# A helical minibinder against the Strongyloides thioredoxin-like protein

The starting design is a 71-residue minibinder that lays two helices across a thioredoxin-like protein from Strongyloides.

Target sequence: MLPHLQNGWQVDQAILSEEDRVVVIRFGHDWDTQCMKMDETLFKIANKIKNFAVIYLVDITQVPCFNVMYELYDPVTVMFFFRNKHIMVDLGTGNNNKINWPIENGQELIDIIETVYRGARKGRGLVVSPKDYSTKYKY

Starting binder sequence: PERRRRERYIEQQVAIEMPRLIYLLKRYRENPGTDEQPFDRRIIISILRQLLEYRPGDEILRRLLEEFERR

Predicted starting complex, target first:
Amino acid sequence: MLPHLQNGWQVDQAILSEEDRVVVIRFGHDWDTQCMKMDETLFKIANKIKNFAVIYLVDITQVPCFNVMYELYDPVTVMFFFRNKHIMVDLGTGNNNKINWPIENGQELIDIIETVYRGARKGRGLVVSPKDYSTKYKY
Amino acid sequence: PERRRRERYIEQQVAIEMPRLIYLLKRYRENPGTDEQPFDRRIIISILRQLLEYRPGDEILRRLLEEFERR
């Protein structure tokens, strides 16, 4: 079971608290079908990435304070933070701020998170995903 | 071309970090005396330092940082 953050203070404290790991936050609802698919992937990889990342779940109704600023209007949103800084990822989709669809392949998600970790440790605020998702993202 | 790409990168970073700063400043000022307020102060200082790396001449951000560091 992945940990939930229950209010805006807990979210901000989690983002600040990790000095050497990527903070991965899934915004959405546990009961949402797309979140369920993403959460299954996150759960399967959590132990494999624990040395360089930590995963938190946030219910966007219980914790609404980030909804407008991060435009959390999709059923599922995953964002990355390192040392209190939001890390952008070029996924080929045109939206570098978040992943807003379920990634069902654990290795693909590991590869993205590892890329975020390596780039952010070097001081980068933007990384390029090892896989291009421009053909998978549907409008 | 390289200058334009860096300028777009800076604009994107400021666009996501500035709303967070504004939110935290409001939360900090509206919730005095809470156990979370010292933690919020640390977060605010961190964001201000990040933003000033992108906008070193922003006097409003600099004055804010000086005020928060004084406490």
């Amino acid at each position: 079971m992945l940990p939930h953050l229950q209010n805006g203070w807990q979210v901000d404290q989690a983002i600040l608290s990790e000095e050497d790991r990527v903070v991965v936050i899934r915004f959405g609802h546990d009961w949402d079908t797309q979140c369920m698919k993403m959460d299954e992937t996150l759960f399967k990889i959590a132990n494999k990435i624990k040395n360089f990342a930590v995963i938190y779940l946030v219910d966007i109704t219980q914790v609404p304070c980030f909804n407008v600023m991060y435009e959390l209007y999709d059923p599922v949103t995953v964002m990355f933070f390192f040392r209190n800084k939001h890390i952008m990822v070029d996924l080929g989709t045109g939206n570098n701020n978040k992943i807003n669809w379920p990634i069902e392949n654990g290795q693909e998600l590991i590869d993205i998170i590892e890329t975020v970790y390596r780039g952010a440790r070097k001081g980068r605020g933007l990384v390029v995903s090892p896989k291009d998702y421009s053909t998978k993202y549907k409008y | 071309p390289e200058r334009r790409r860096r300028e777009r990168y800076i604009e994107q970073q400021v666009a996501i970090e500035m709303p967070r700063l504004i939110y935290l400043l409001k939360r900090y000022r509206e919730n005095p005396g809470t156990d979370e307020q010292p933690f919020d102060r640390r977060i605010i200082i961190s964001i201000l330092r990040q933003l000033l790396e992108y906008r070193p001449g922003d006097e409003i951000l600099r004055r804010l940082l000086e005020e928060f560091e004084r406490r």

The binder's first helix runs from target G125 and M88, past target Y70 and M69, to target W9. Midway, binder R20 reaches target D12 and N84. The second helix returns from target W9, over target Q13 and L16, to the target loop carrying N84 and K85.

All structures and outcomes here are computed, and none has been confirmed by experiment. Mutations are always in the binder, and each mutant is built from and compared with the best design so far, called the reference.

## The outer reaches of the interface

What happens with Y to E at position 9, Q to S at position 13 and I to A at position 22? The modelled interaction gets stronger, and this mutant becomes the reference. Binder E9 keeps the tyrosine's hydrogen bond to the target G125 backbone but leaves target M88. Binder S13 largely withdraws from the surface, and position 22 has no lasting contact either way. Meanwhile, binder Q12 gains a hydrogen bond to target N96, and binder R20 trades its salt bridge with target D12 for a hydrogen bond to target Y70. Smaller side chains may let the helix settle differently.

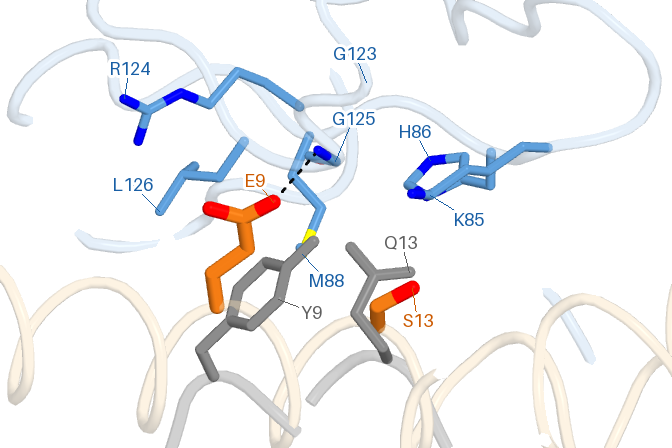
Y to E at position 9 and Q to S at position 13 near target M88, G125 and L126, with old side chains gray, new ones orange and target residues blue. Only one of the repeated predictions is pictured each time, with dashes for its possible hydrogen bonds; some don't hold up in repeat predictions, and the text doesn't count them.

How about Q to K at position 12, N to H at position 31 and F to L at position 39? The combination is predicted to be very harmful. Positions 31 and 39 still touch target W9 and Q13, respectively. Binder K12 stays against target M88 without the bond to target N96, and binder R20 leaves target Y70. A positive charge may sit poorly beside the nonpolar methionine, though no mutation is isolated.

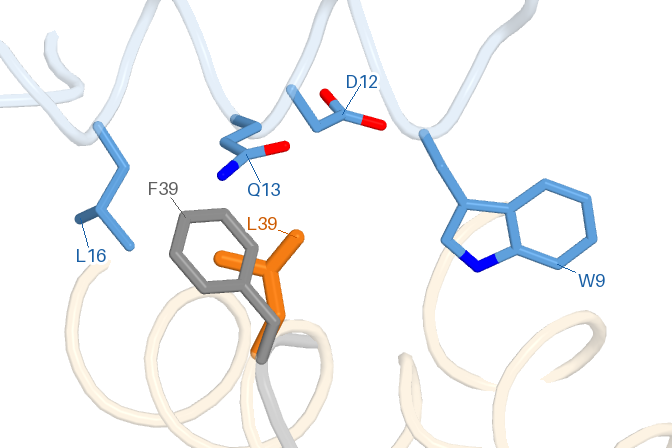
F to L at position 39 beside target W9, Q13 and L16.

What follows from E to D at position 9, F to Y at position 39 and S to G at position 46? The modelled interaction gets much weaker. Binder D9, one carbon shorter, loses the bond to target G125, and binder G46 lacks the hydroxyl that bonded to target N84. Binder Y39 still meets target Q13. The lost bonds are plausible causes, as is glycine's tendency to loosen a helix.

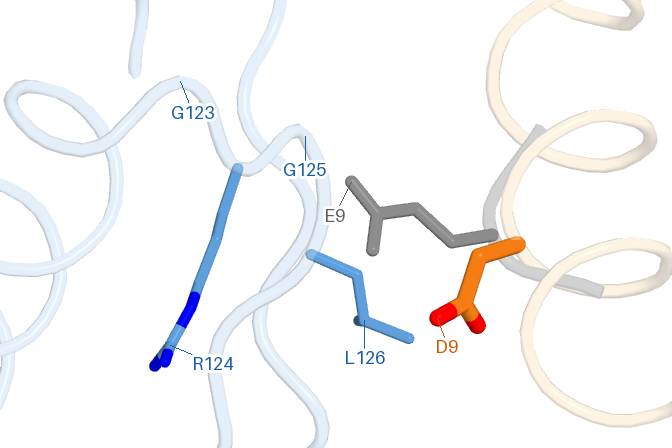
E to D at position 9 near target R124, G125 and L126.

## The first helix and its partners

What do R to L at position 20 and Y to W at position 23 do? They are predicted to be strongly deleterious, and the binder cannot be placed reliably. In the reference, binder R20 hydrogen-bonds to target Y70 and N84, while binder Y23 covers target C65, F66 and M69. Leucine cannot supply those bonds, and tryptophan may crowd the patch.

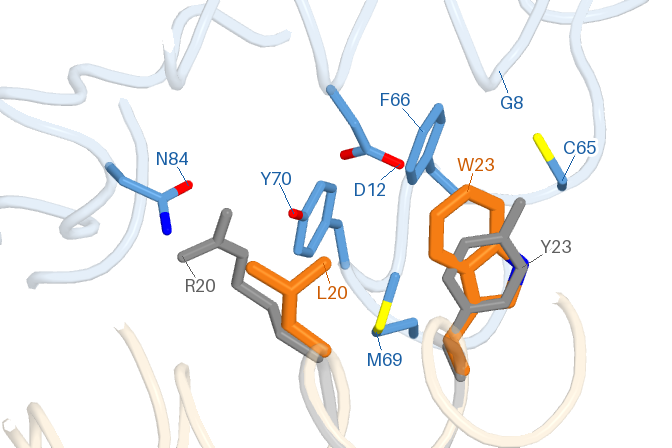
R to L at position 20 and Y to W at position 23, laid onto the reference pose near target M69, Y70 and N84.

Where do I to A at position 16, F to L at position 39 and Q to V at position 50 lead? To a much weaker modelled interaction. Binder A16 keeps target H86 but no longer reaches target Y70, binder L39 shifts from target Q13 to W9, and binder V50 stays on target K85. Binder E9 also loses its hold on target G125, so several small losses may add up.

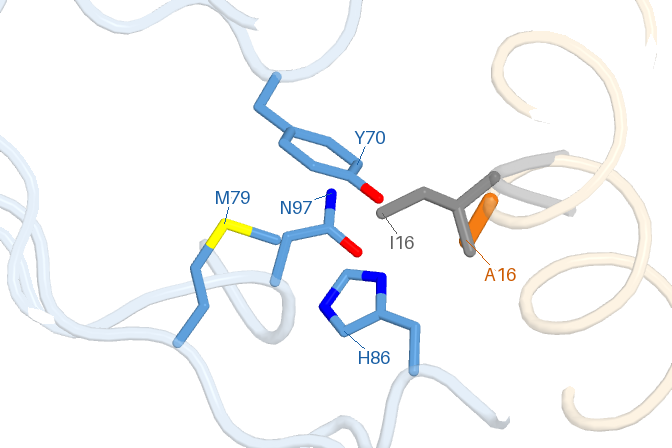
I to A at position 16 beside target Y70 and H86.

What should we expect from Q to R at position 12 with D to S at position 40? The pair is predicted to be very harmful, leaving no dependable bound arrangement. Binder Q12 and D40 hydrogen-bond to target N96 and W9 in the reference. Serine may be too short to reach the tryptophan, and arginine again brings positive charge to position 12.

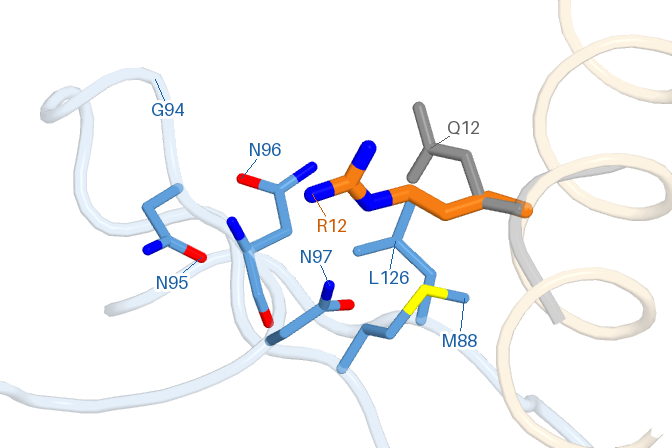
Q to R at position 12, laid onto the reference pose near target M88 and N96.

And I to F at position 16, R to M at position 27 and E to I at position 36? The modelled interaction weakens sharply, and the binder's placement becomes uncertain. In the reference, binder R27 bonds to the target G8 backbone, forms a salt bridge with target D12 and joins binder E36 against target W9. Methionine cannot reproduce those polar contacts, which could explain part of the loss.

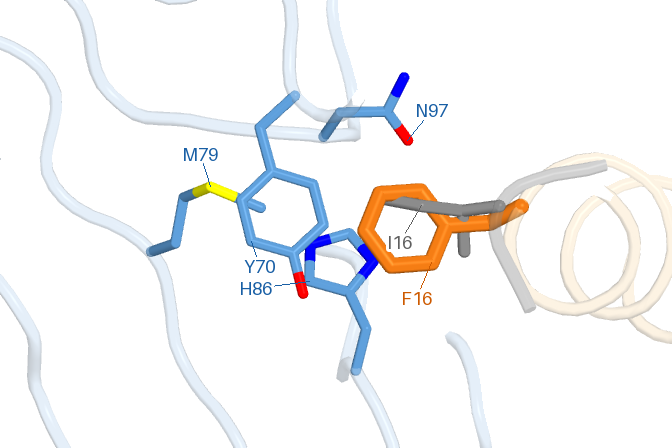
I to F at position 16 among target Y70, M79, H86 and N97.

## Around target W9 and K85

How does the design respond to N to Y at position 31 and Q to N at position 50? These mutations are predicted to be beneficial, and both enter the reference. The positions keep their partners, target W9 and K85. Binder E17 now also touches target K85, while binder Y54 loses its hydrogen bond there. An aromatic ring may offer the tryptophan a broader surface, but the contacts do not settle the cause.

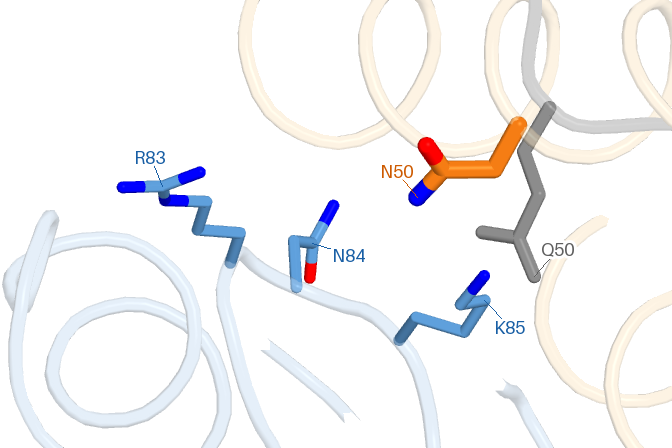
Q to N at position 50 beside target R83, N84 and K85.

What comes of F to L at position 39 with Y to F at position 54? The modelled interaction gets weaker. Binder L39 touches target W9 as well as Q13, and binder F54 rests on target K85 as the tyrosine does. Elsewhere, binder R27 loses its bond to target G8, and binder R6 approaches the like-charged target R124. These shifts may outweigh gains such as a salt bridge from binder E9 to target R124.

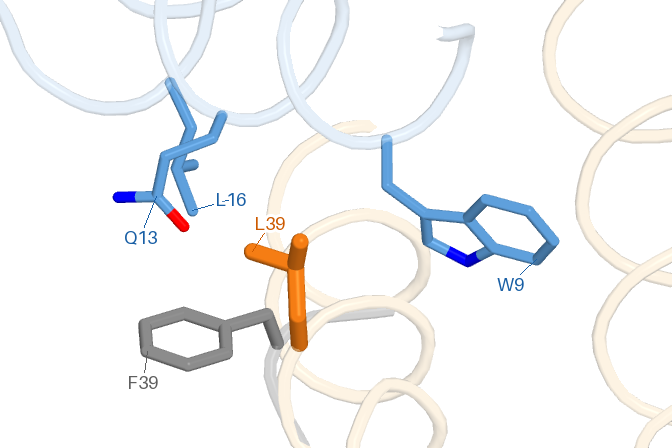
F to L at position 39 near target W9, Q13 and L16.

## From target M69 to M88

What is the effect of I to A at position 16, Y to H at position 23 and I to L at position 47? It is predicted to be about neutral, so the reference stays. Binder A16 gives up close packing with target Y70 and H86, while binder H23 keeps the tyrosine's partners and adds a hydrogen bond to target D12. Position 47 only grazes target N84 in either form. Gains and losses may cancel.

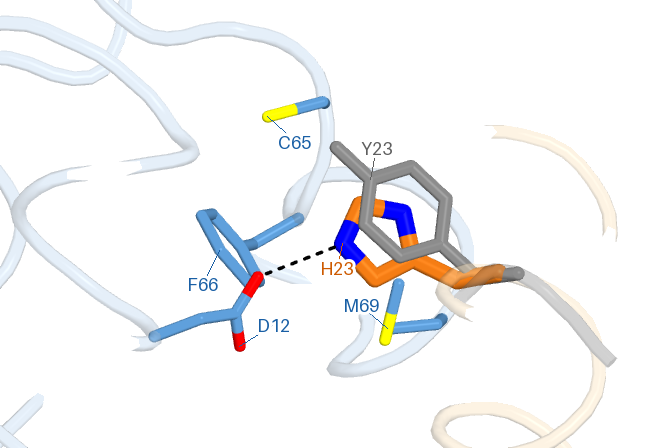
Y to H at position 23 beside target D12, C65, F66 and M69.

How do E to D at position 17, E to T at position 36 and D to E at position 40 fare? They are predicted to be highly deleterious, with no trustworthy pose. In the reference, binder E17 bonds to the target H86 backbone, and binder E36 and D40 engage target W9. Two mutations preserve charge but alter reach, which may matter because hydrogen bonds need precise geometry.

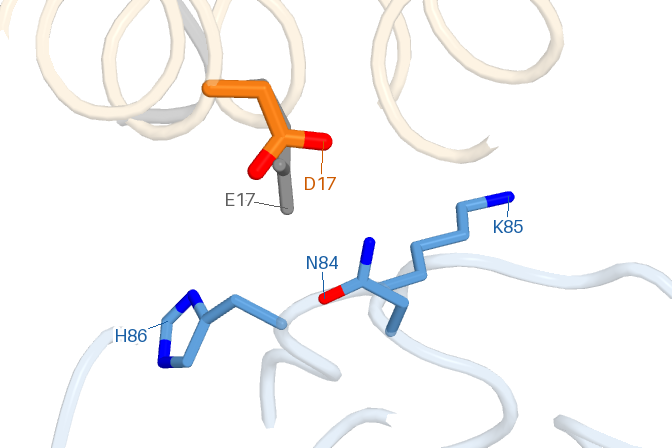
E to D at position 17 near target N84, K85 and H86.

What about Q to R at position 12, L to F at position 24 and R to D at position 27? A far weaker modelled interaction results, and the new contacts cannot be read with confidence. Binder D27 would replace a salt bridge to target D12 with two facing acids. Positive charge at position 12, or bulk at position 24 near that same target aspartate, may add to the cost.

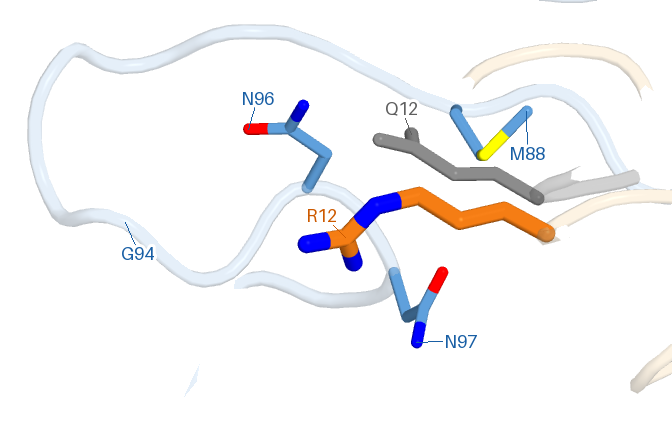
Q to R at position 12 beside target M88, N96 and N97.

What if E to Q at position 17 accompanies F to L at position 39? This mutant is predicted to be very harmful. Binder Q17 loses the bond to the target H86 backbone and only brushes target K85, while binder L39 retains target Q13. Since the same leucine costs less when paired with binder F54, the missing glutamate is the likelier cause of the large drop.

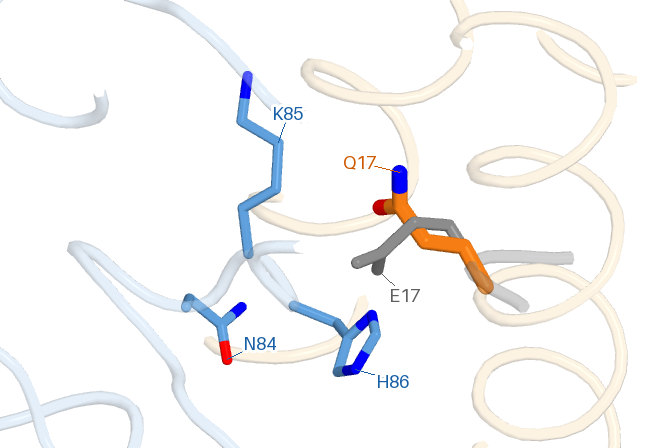
E to Q at position 17 beside target N84, K85 and H86.

Which way do E to I at position 9, E to V at position 17 and R to V at position 20 take us? The modelled interaction becomes much weaker, and no convincing complex emerges. These nonpolar side chains cannot make the reference's hydrogen bonds to target G125, H86, Y70 and N84, which probably help hold the first helix in place.

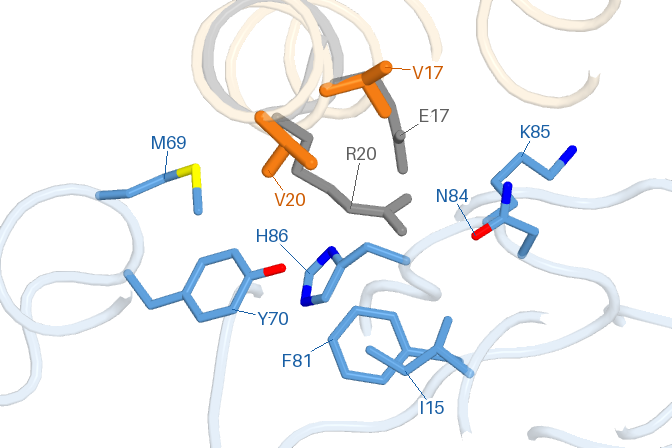
R to V at position 20 and E to V at position 17, laid onto the reference pose near target Y70, N84 and H86.

What do we get from Q to F at position 12, I to W at position 16 and N to W at position 50? The set is predicted to be deleterious. Binder F12 and W50 remain on target M88 and K85, and binder W16 adds target M79 and N97 to its partners. However, binder R20 loses contact with target M69 and its bond to target Y70. The large rings may gain surface at a neighbour's expense.

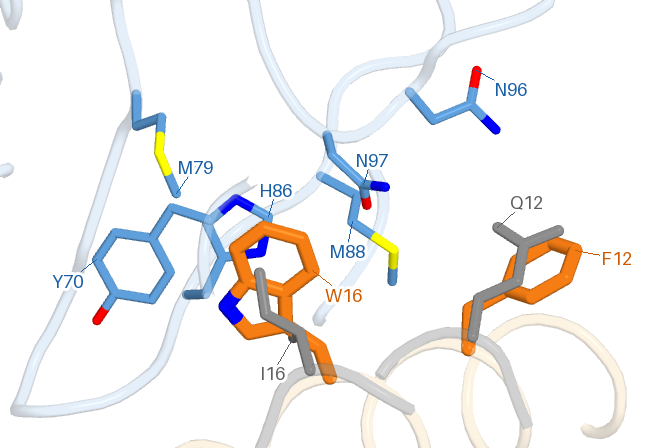
I to W at position 16 and Q to F at position 12 among target Y70, M79, H86 and M88.

How do I to Y at position 16, I to G at position 47 and N to S at position 50 compare with the reference? The modelled interaction is far weaker. Binder Y16 also reaches target M79 and N97, and binder R20 again loses its bond to target Y70. Binder S50 scarcely meets target K85. Crowding at position 16 and a helix made more flexible by binder G47 are both possible causes.

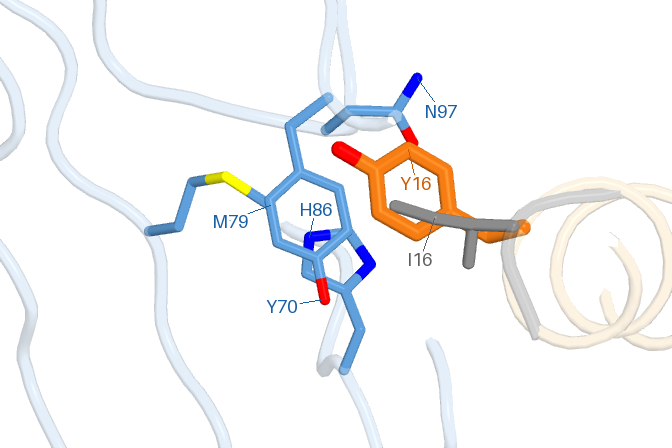
I to Y at position 16 among target Y70, M79, H86 and N97.

What happens with Q to L at position 12, Y to H at position 23 and L to V at position 24? Together they are predicted to be helpful, and the mutant becomes the reference. Binder L12 gives up the bond to target N96 but offers target M88 a nonpolar partner. Binder H23 keeps target C65 and M69 while leaving target F66, and position 24 remains marginal. Binder E9 gains a salt bridge to target R124, and binder N50 and Y54 gain hydrogen bonds to the target's N84 backbone and K85, respectively. The benefit may come from both helices seating more favorably.

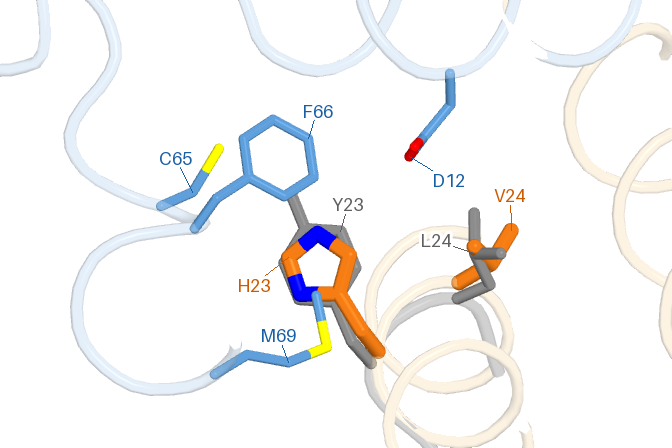
Y to H at position 23 and L to V at position 24 near target D12, C65, F66 and M69.

And what of P to E at position 19, R to Y at position 20 and H to V at position 23? The modelled interaction weakens greatly, and the pose is unresolved. All three original side chains lie against target M69. Tyrosine is also unlikely to reproduce the arginine's bonds to target Y70 and N84, so both packing and polar anchoring may suffer.

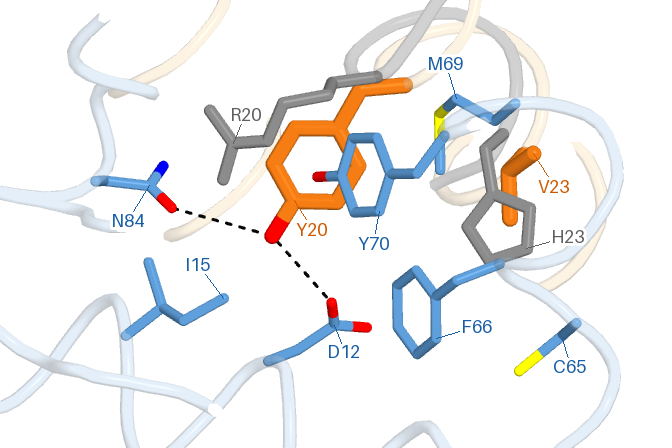
R to Y at position 20 and H to V at position 23 near target C65, M69, Y70 and N84.

## The whole interface

The best design carries binder E9, L12, S13, A22, H23, V24, Y31 and N50, and its modelled interaction is much stronger than that of the starting design, with a confidently predicted interface.

Final binder sequence: PERRRREREIELSVAIEMPRLAHVLKRYREYPGTDEQPFDRRIIISILRNLLEYRPGDEILRRLLEEFERR

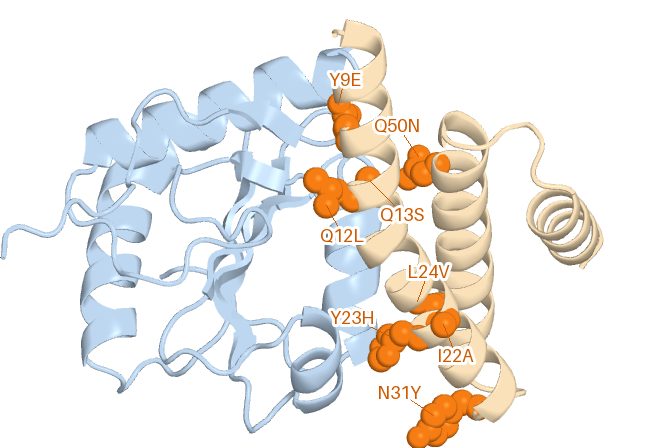
The final complex, with the target pale blue, the binder pale orange and side chains that differ from the start as orange spheres.

So what does this target want? Because the mutations come in groups, each preference is an inference. The predictions favor long polar side chains along the first helix: glutamate at position 9 for target R124 and G125, glutamate at 17 for the target H86 backbone, arginine at 20 for target Y70 and N84, and arginine at 27 for target G8, W9 and D12.

Around these anchors, they favor leucine at position 12 against target M88, a moderate nonpolar side chain at 16, histidine or tyrosine at 23 over target M69, and aromatic rings at 31 and 39 for target W9 and Q13. On the second helix, binder D40 hydrogen-bonds to target W9, while binder S46, N50 and Y54 hold the target loop from R83 to K85.

The predictions disfavor combinations that replace binder E17, R20 or R27, put positive charge at position 12, add a large ring at 16, use leucine at 39 or introduce glycine into the second helix.